Interviewer: The target is a bacterial DUF433 domain-containing protein: MALVVSDPDILGGEPVFAGTRVPIKNLTDYLEGGDTLDTFLDHFPSVRREQAVAFLEAAREHLAAVAATAAE

The starting binder is a nanobody, numbered sequentially along its chain: DVQLVESGGGLVQAGGSLRVSCAASGRTFSTRLMGWFRQAPGKEREFVAAISSSDGSTYYADSVKGRFTISRDSAKNTVYLQMNSLKPEDTAVYYCAATPVSSIDTFRHYGEGGYWGQGTQVTVSS

Predicted starting complex, target first:
Amino acid sequence: MALVVSDPDILGGEPVFAGTRVPIKNLTDYLEGGDTLDTFLDHFPSVRREQAVAFLEAAREHLAAVAATAAE
Amino acid sequence: DVQLVESGGGLVQAGGSLRVSCAASGRTFSTRLMGWFRQAPGKEREFVAAISSSDGSTYYADSVKGRFTISRDSAKNTVYLQMNSLKPEDTAVYYCAATPVSSIDTFRHYGEGGYWGQGTQVTVSS
Repeated sequence: MALVVSDPDILGGEPVFAGTRVPIKNLTDYLEGGDTLDTFLDHFPSVRREQAVAFLEAAREHLAAVAATAAE
Repeated sequence: DVQLVESGGGLVQAGGSLRVSCAASGRTFSTRLMGWFRQAPGKEREFVAAISSSDGSTYYADSVKGRFTISRDSAKNTVYLQMNSLKPEDTAVYYCAATPVSSIDTFRHYGEGGYWGQGTQVTVSS
């Protein structure tokens, strides 16, 4: 099951956490602003902690892979 | 971690003007949008206006365009709503809201996150 979906009928295709109308950008906006993951989850209760954590882990893994390829 | 305190509400005659203020404290550097919502008795809370801290862009509900002006004093971390040509229909509790979210579409949806003040009553008599 995908972590992130883009559906034209949800916010014009804005990438959201699967099963929600919450953009993944909202999580990164909160963290960049100095809010905790707990605060984000409290403010957007349709997002499960497991979804937010999996998103962050996938982003880390992707960027690490990109960096390794660039060093070649 | 952001606290919002509204002030400046009161009673005003139709056609008059009033300015409400929202002072922000705490981790105010994190907020990307600040603005105002209002709720009349027996009605749902509705978006009124917002201002972006990054570029100063302003956004208004159609019902208030041309009559209300939102502004920000970044030195005081305070947002103002100047309300002119007031109508009895503008009677409501006005709530200040702030969010680290950068998307105006997300901010306009009531209940989708953000920090909120306690509200200030504005009453417009005919």

Designer: All structures and outcomes here are computational predictions about the interface, not measurements.

Interviewer: Estimate whether the binder changes R27F/R32Y/G114A improve, impair or maintain binding.

Designer: They likely impair it. Two CDR1 arginines become aromatic and a CDR3 glycine gains a methyl group. Neither version has a reliable placement on the target, so contacts can't explain the drop. The start remains the reference, our best design so far.

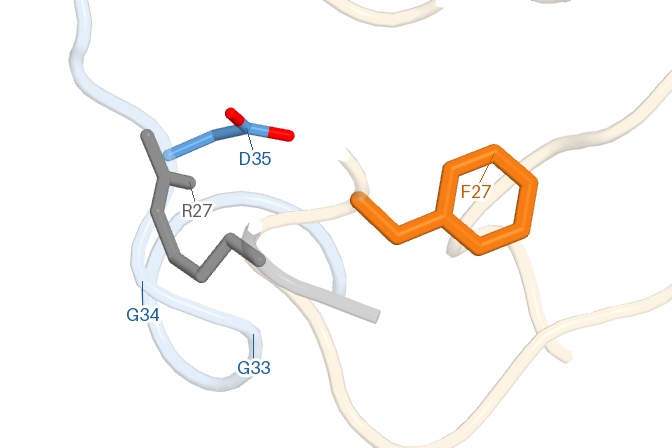
R27F near target Gly33, Gly34 and Asp35, with the old side chain gray, the new one orange and target residues blue. These views use one predicted model apiece and draw its polar contacts as dashes; the description keeps to bonds found in a majority of the models.

Interviewer: Can you tell me whether R27Y improves or worsens binding?

Designer: Neither; it's predicted to be neutral. Trading this positive charge for an aromatic ring leaves the binding mode unresolved.

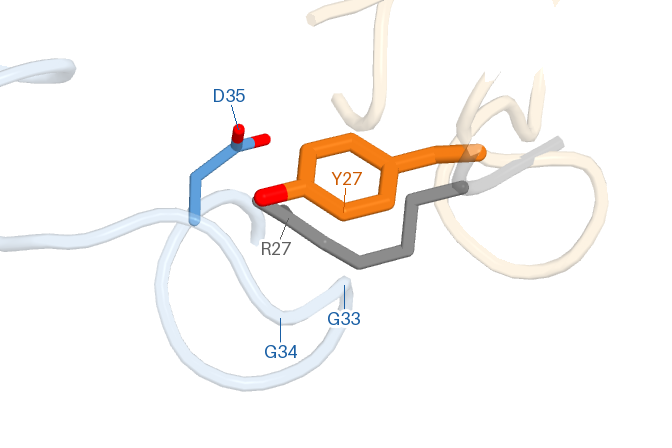
R27Y beside target Gly33, Gly34 and Asp35.

Interviewer: Imagine the reference with only R27H/P100N/G114L changed. How would its affinity compare?

Designer: Lower predicted affinity. Replacing proline and glycine could alter how CDR3 bends, but there is no trustworthy complex to check that against.

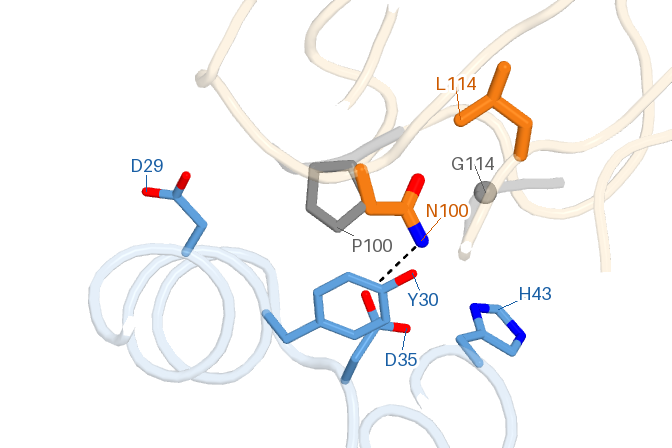
P100N and G114L with target Asp29, Tyr30, Asp35 and His43.

Interviewer: Claim: F29W/V101D/G114T makes a better binder. Agree or disagree?

Designer: Disagree; it's predicted to bind worse. CDR1 gets a larger ring and CDR3 an acid and a hydroxyl, yet no dependable interface emerges.

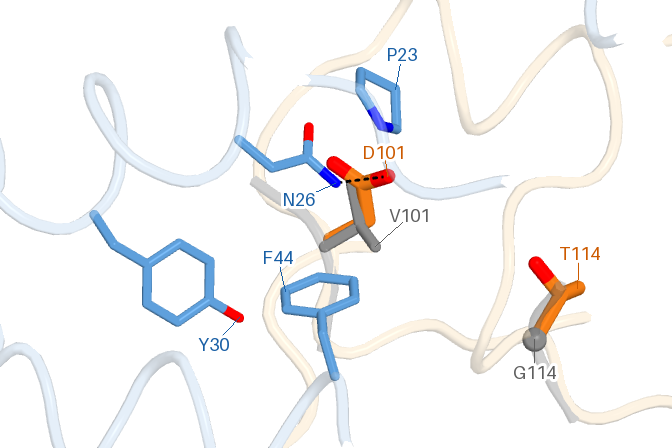
V101D and G114T with target Pro23, Asn26, Tyr30 and Phe44, the old binder overlaid on the new pose.

Interviewer: Estimate what V101Q/E112D/Y115I does to binding.

Designer: It likely impairs it. CDR3 gains an amide, shortens an acid and loses a ring. The docking stays uncertain, and so does the cause.

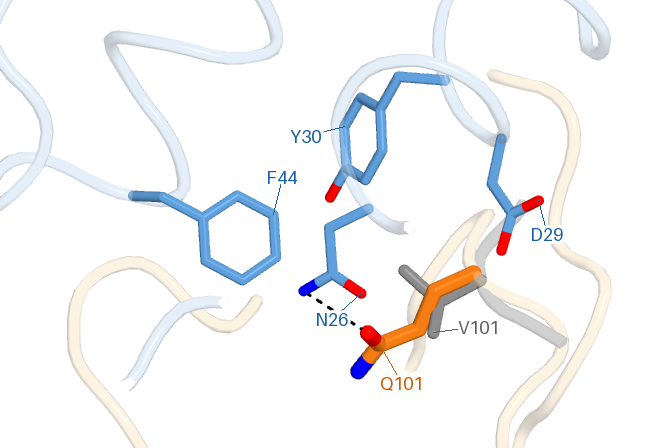
V101Q with target Asn26, Asp29, Tyr30 and Phe44.

Interviewer: Does R32L/P100V/Y115E improve or worsen binding?

Designer: It's predicted to worsen it. The binder becomes more negative and loses a proline's rigidity, without settling on the target.

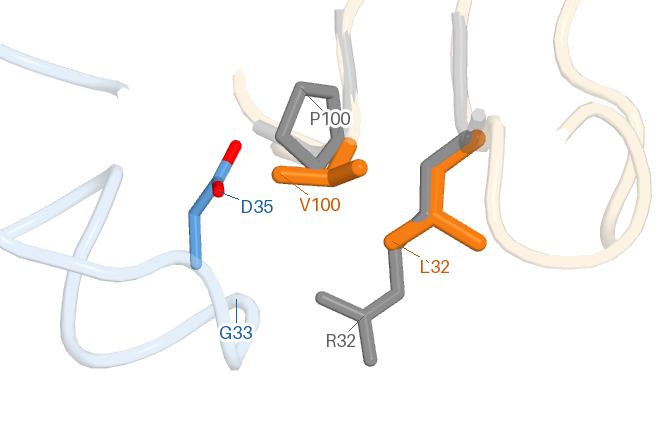
P100V and R32L with target Gly33 and Asp35, the old binder overlaid on the new pose.

Interviewer: Imagine G111D alone. How would affinity compare?

Designer: Comparable predicted affinity, so the reference stays. Binder Gly111 has no reliable contacts to compare, and the new aspartate finds no lasting partner on the target.

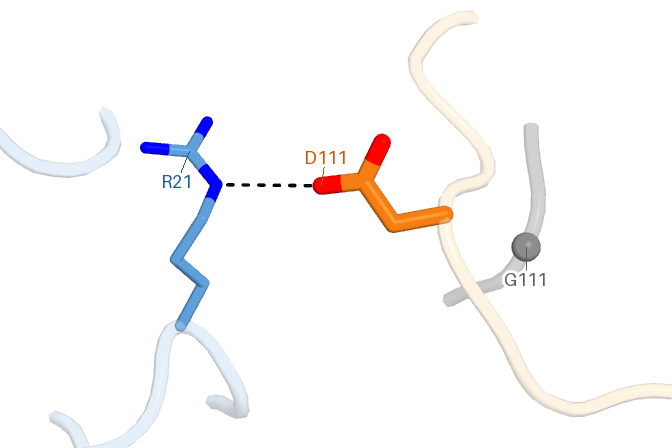
G111D with target Arg21, the old binder overlaid on the new pose.

Interviewer: Claim: R27W/G114P/Y115G beats the reference. Agree?

Designer: Disagree; modelled binding is worse. It adds bulk to CDR1 and shifts where the end of CDR3 can flex, but the complex is too uncertain to assign blame.

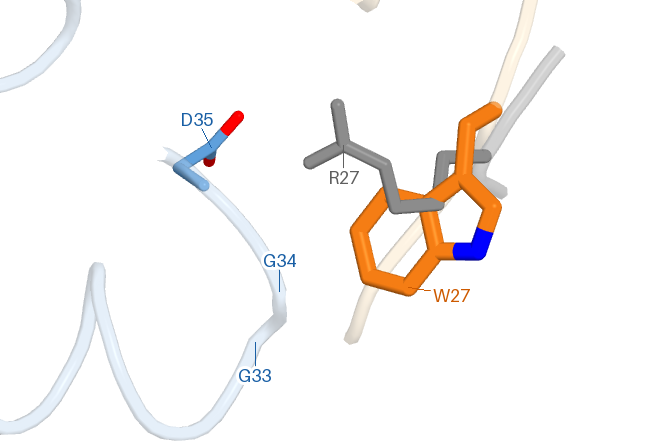
R27W near target Gly33, Gly34 and Asp35.

Interviewer: What's your estimate for P100M/E112I?

Designer: It likely impairs binding. Hydrophobic side chains generally pay off when they are buried, and these have no defined interface to enter.

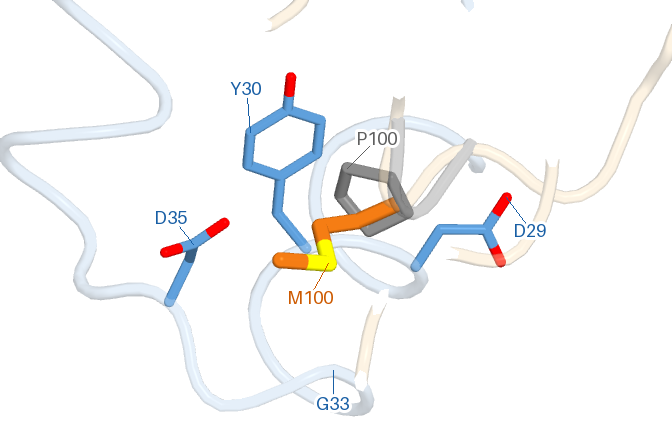
P100M with target Asp29, Tyr30, Gly33 and Asp35.

Interviewer: Can you tell me whether E112G helps or hurts?

Designer: Neither, by prediction. Removing the CDR3 acid leaves the binder's placement unclear, and the starting sequence is still the reference.

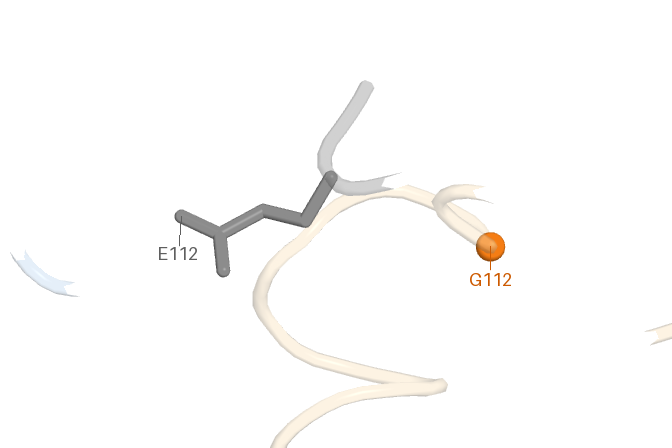
E112G, the old binder overlaid on the new pose, with no target residue close enough to draw.

Interviewer: Imagine a version differing only by S103L. How would it compare?

Designer: Higher predicted affinity, and it becomes the reference. With serine at this CDR3 position, there is no settled complex. Now binder Leu103 rests against target Glu14, Pro23 and Lys25. The proline ring and the carbon stems of those charged residues plausibly offer a nonpolar patch that leucine can cover, whereas serine is small and polar. As the only change, it earns the credit.

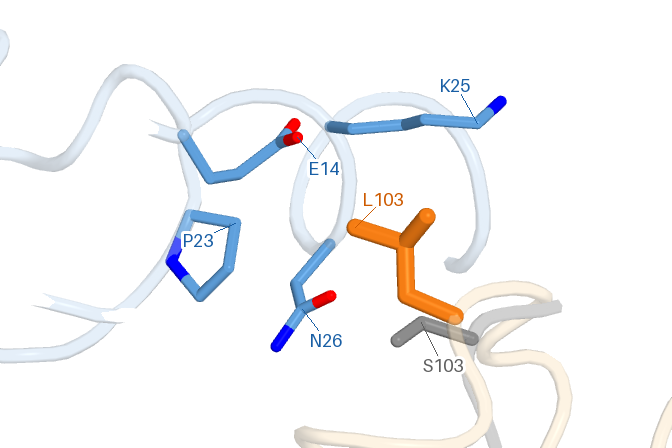
S103L with target Glu14, Pro23, Lys25 and Asn26.

Interviewer: Claim: adding P100R/T106Y/G114R makes a better binder. Agree or disagree?

Designer: Agree; it's predicted to bind far better, and all three CDR3 changes join the reference. Binder Pro100 lies against target Tyr30. Arginine keeps that contact and also reaches target Asp35, forming a salt bridge. Binder Thr106 touches target Leu11 and Pro23, while tyrosine there meets Pro23 and Phe44, both good partners for an aromatic ring.

There are losses too. Binder Gly114 makes backbone hydrogen bonds to target Tyr30 and His43, but its replacement holds no steady contact. Binder Arg32 loses its salt bridge to target Glu32, binder Val101 leaves target Tyr30, and binder Tyr115 loses its hydrogen bond to target Asp35. I infer that the new charge pairing and ring packing outweigh all this, though the round can't separate their contributions.

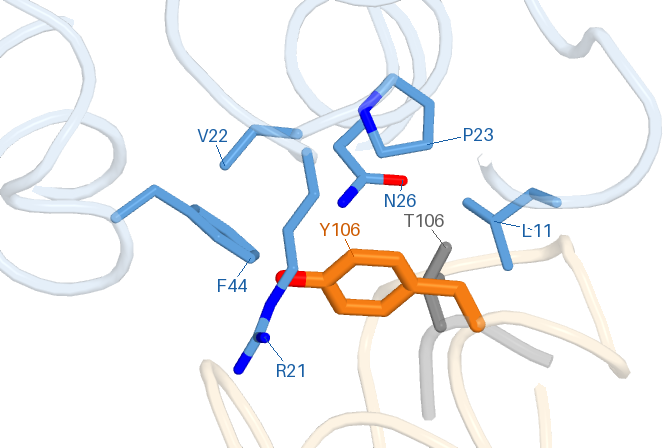
T106Y with target Leu11, Arg21, Val22, Pro23, Asn26 and Phe44.

Interviewer: Estimate whether Y106I improves, impairs or maintains binding.

Designer: It likely impairs it severely. Binder Tyr106 sits against target Pro23 and Phe44, and with isoleucine the whole complex becomes uncertain. Being hydrophobic is apparently not enough. Isoleucine, like the earlier threonine, branches near the backbone and probably lacks the reach and flat face that suit this spot.

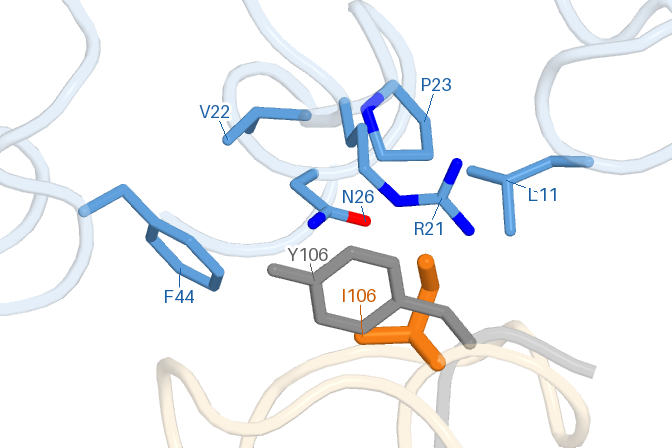
Y106I with target Leu11, Arg21, Val22, Pro23, Asn26 and Phe44.

Interviewer: Does F29W/S102A/Y110R improve or worsen binding?

Designer: It worsens predicted binding greatly. In the reference, binder Phe29 only grazes target Gly33. Binder Ser102 hydrogen-bonds to target Lys25 and Asp29, and binder Tyr110 leans on target Leu11 and Arg21. The variant has no reliable placement. Alanine removes the bonding hydroxyl, and arginine would bring a like charge toward target Arg21. Either could hurt, and I can't clear the tryptophan.

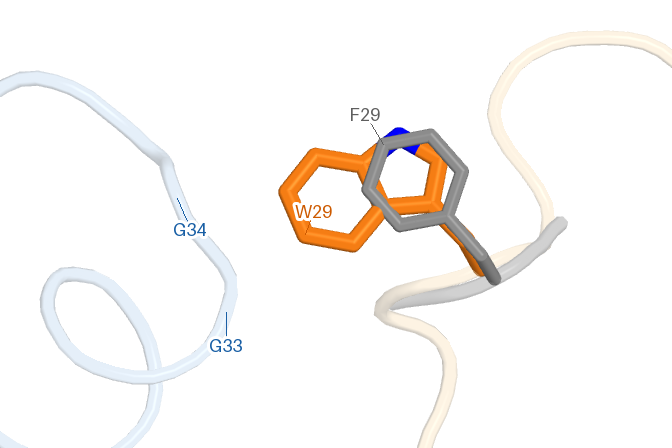
F29W with target Gly33 and Gly34, the variant overlaid on the earlier design's pose.

Interviewer: Imagine the reference with F29S/S53W/L103S. What happens to affinity?

Designer: It's expected to fall. Binder Ser29 loses the faint touch on target Gly33, and Trp53 in CDR2 is as disengaged as the serine it replaces. Returning binder position 103 to serine gives up the packing on target Glu14, Pro23 and Lys25. That is the likeliest cause, given leucine's earlier benefit on its own.

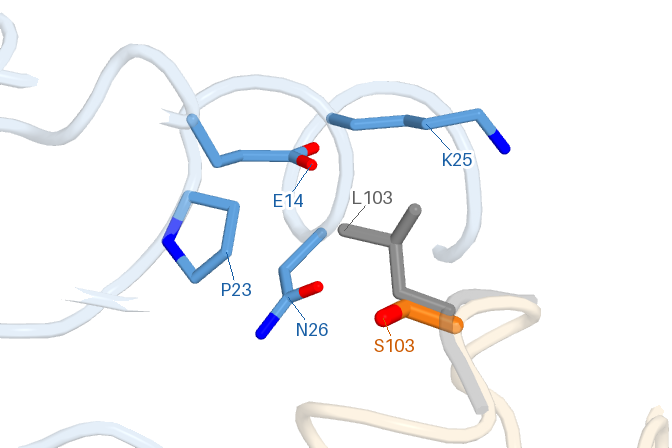
L103S with target Glu14, Pro23, Lys25 and Asn26.

Interviewer: Claim: V101Q/Y110I/E112F outdoes the reference. Agree?

Designer: Disagree; it's predicted to bind far worse. All three positions engage the target: binder Val101 meets target Asn26, binder Tyr110 meets target Leu11 and Arg21, and binder Glu112 meets target Phe44. Changing their shape and polarity together leaves no convincing complex and no single culprit.

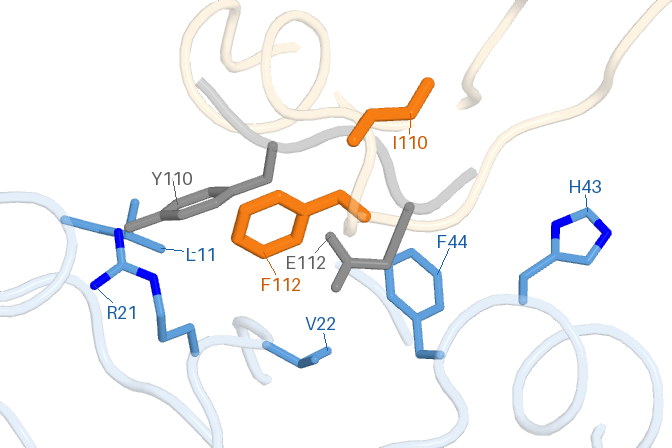
E112F and Y110I with target Leu11, Arg21, Val22, His43 and Phe44.

Interviewer: Estimate the effect of R100H/L103R/Y106T.

Designer: It likely impairs binding sharply, and the docking becomes unreliable. Histidine is shorter than arginine and mostly neutral, a poor substitute in the bridge to target Asp35. Binder Arg103 would bring positive charge near target Lys25, and binder Thr106 lacks the ring that meets target Phe44. Any of these could contribute.

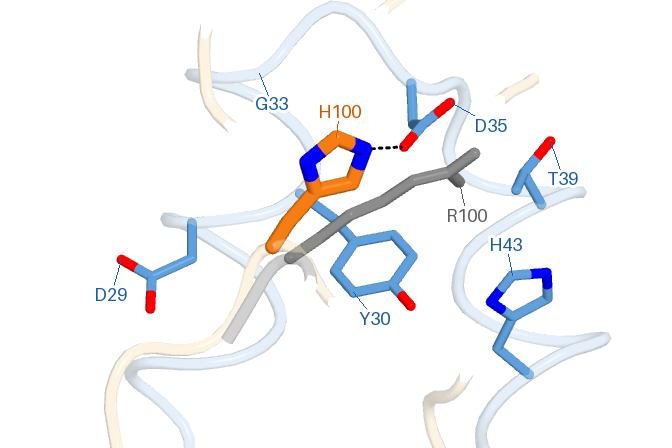
R100H with target Asp29, Tyr30, Gly33, Asp35, Thr39 and His43.

Interviewer: Can you tell me whether V101K improves or worsens binding?

Designer: It's predicted to worsen it greatly. Binder Val101 nestles against target Asn26, and lysine alone is enough to lose the defined complex. Aspartate and glutamine here also appear in poorer variants, though with other changes. I infer that the space suits a compact, nonpolar side chain.

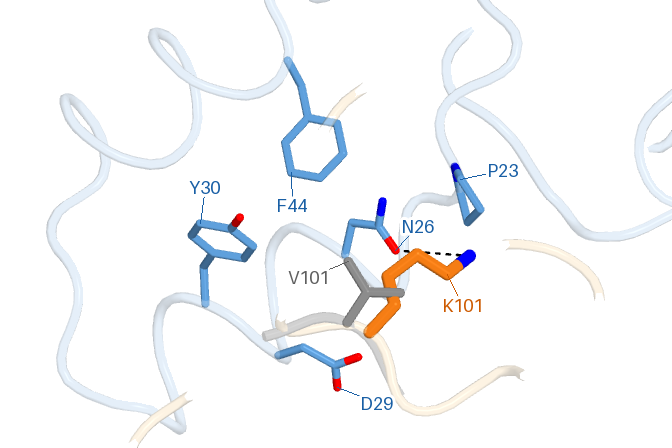
V101K with target Pro23, Asn26, Asp29, Tyr30 and Phe44.

Interviewer: Imagine changing only H109R/G111P. How would affinity compare?

Designer: Higher predicted affinity, so both changes are kept. Neither original CDR3 residue has a stable target contact. Now binder Arg109 brushes target Leu11, and binder Pro111 just reaches target Arg21. Such light contacts hardly explain the gain. Proline may steady the loop around binder Tyr110, but neither change is tested alone.

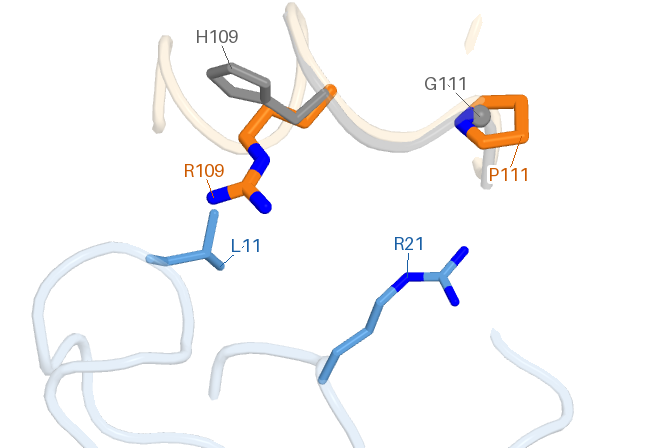
H109R and G111P with target Leu11 and Arg21.

Interviewer: Which design is best overall?

Designer: The one carrying P100R/S103L/T106Y/H109R/G111P/G114R, which has a confidently modelled interface and is predicted to bind far better than the start: DVQLVESGGGLVQAGGSLRVSCAASGRTFSTRLMGWFRQAPGKEREFVAAISSSDGSTYYADSVKGRFTISRDSAKNTVYLQMNSLKPEDTAVYYCAATRVSLIDYFRRYPEGRYWGQGTQVTVSS

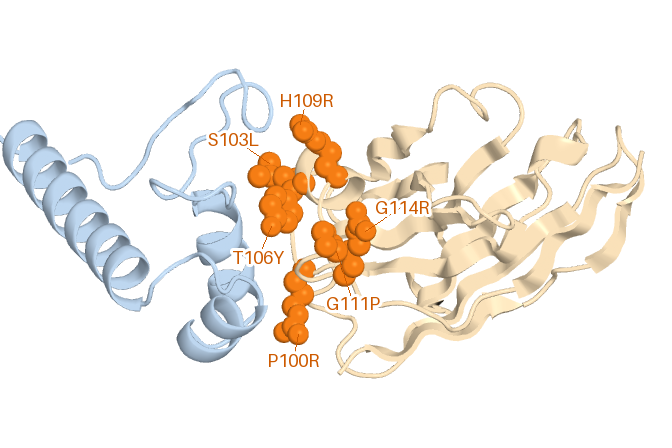
The whole final complex, with the target pale blue, the binder pale orange and side chains that differ from the start as orange spheres.

Interviewer: So what does this target want from a binder?

Designer: The predictions favor an interface carried by CDR3. Single changes give the clearest support to a compact valine at binder position 101 against target Asn26, a leucine at 103 over target Glu14, Pro23 and Lys25, and an aromatic tyrosine at 106 against target Pro23 and Phe44.

Around those, the best model pairs polar groups. Binder Arg100 forms a salt bridge with target Asp35, binder Glu112 forms one with target Arg21, and binder Ser102 hydrogen-bonds to target Lys25 and Asp29. Binder Tyr110 covers target Leu11 and Arg21, and is favored with arginine and proline flanking it. From CDR1, binder Arg32 pairs with target Asp29, and binder Ser30 rests on target Gly33. These roles come from contacts and grouped changes, so they are less certain.

The predictions argue against lysine at binder position 101, serine at 103 and isoleucine at 106. More tentatively, they discourage removing the charge at 100, the hydroxyl at 102 or the ring at 110, and they show no gain from new aromatic side chains in CDR1 or CDR2.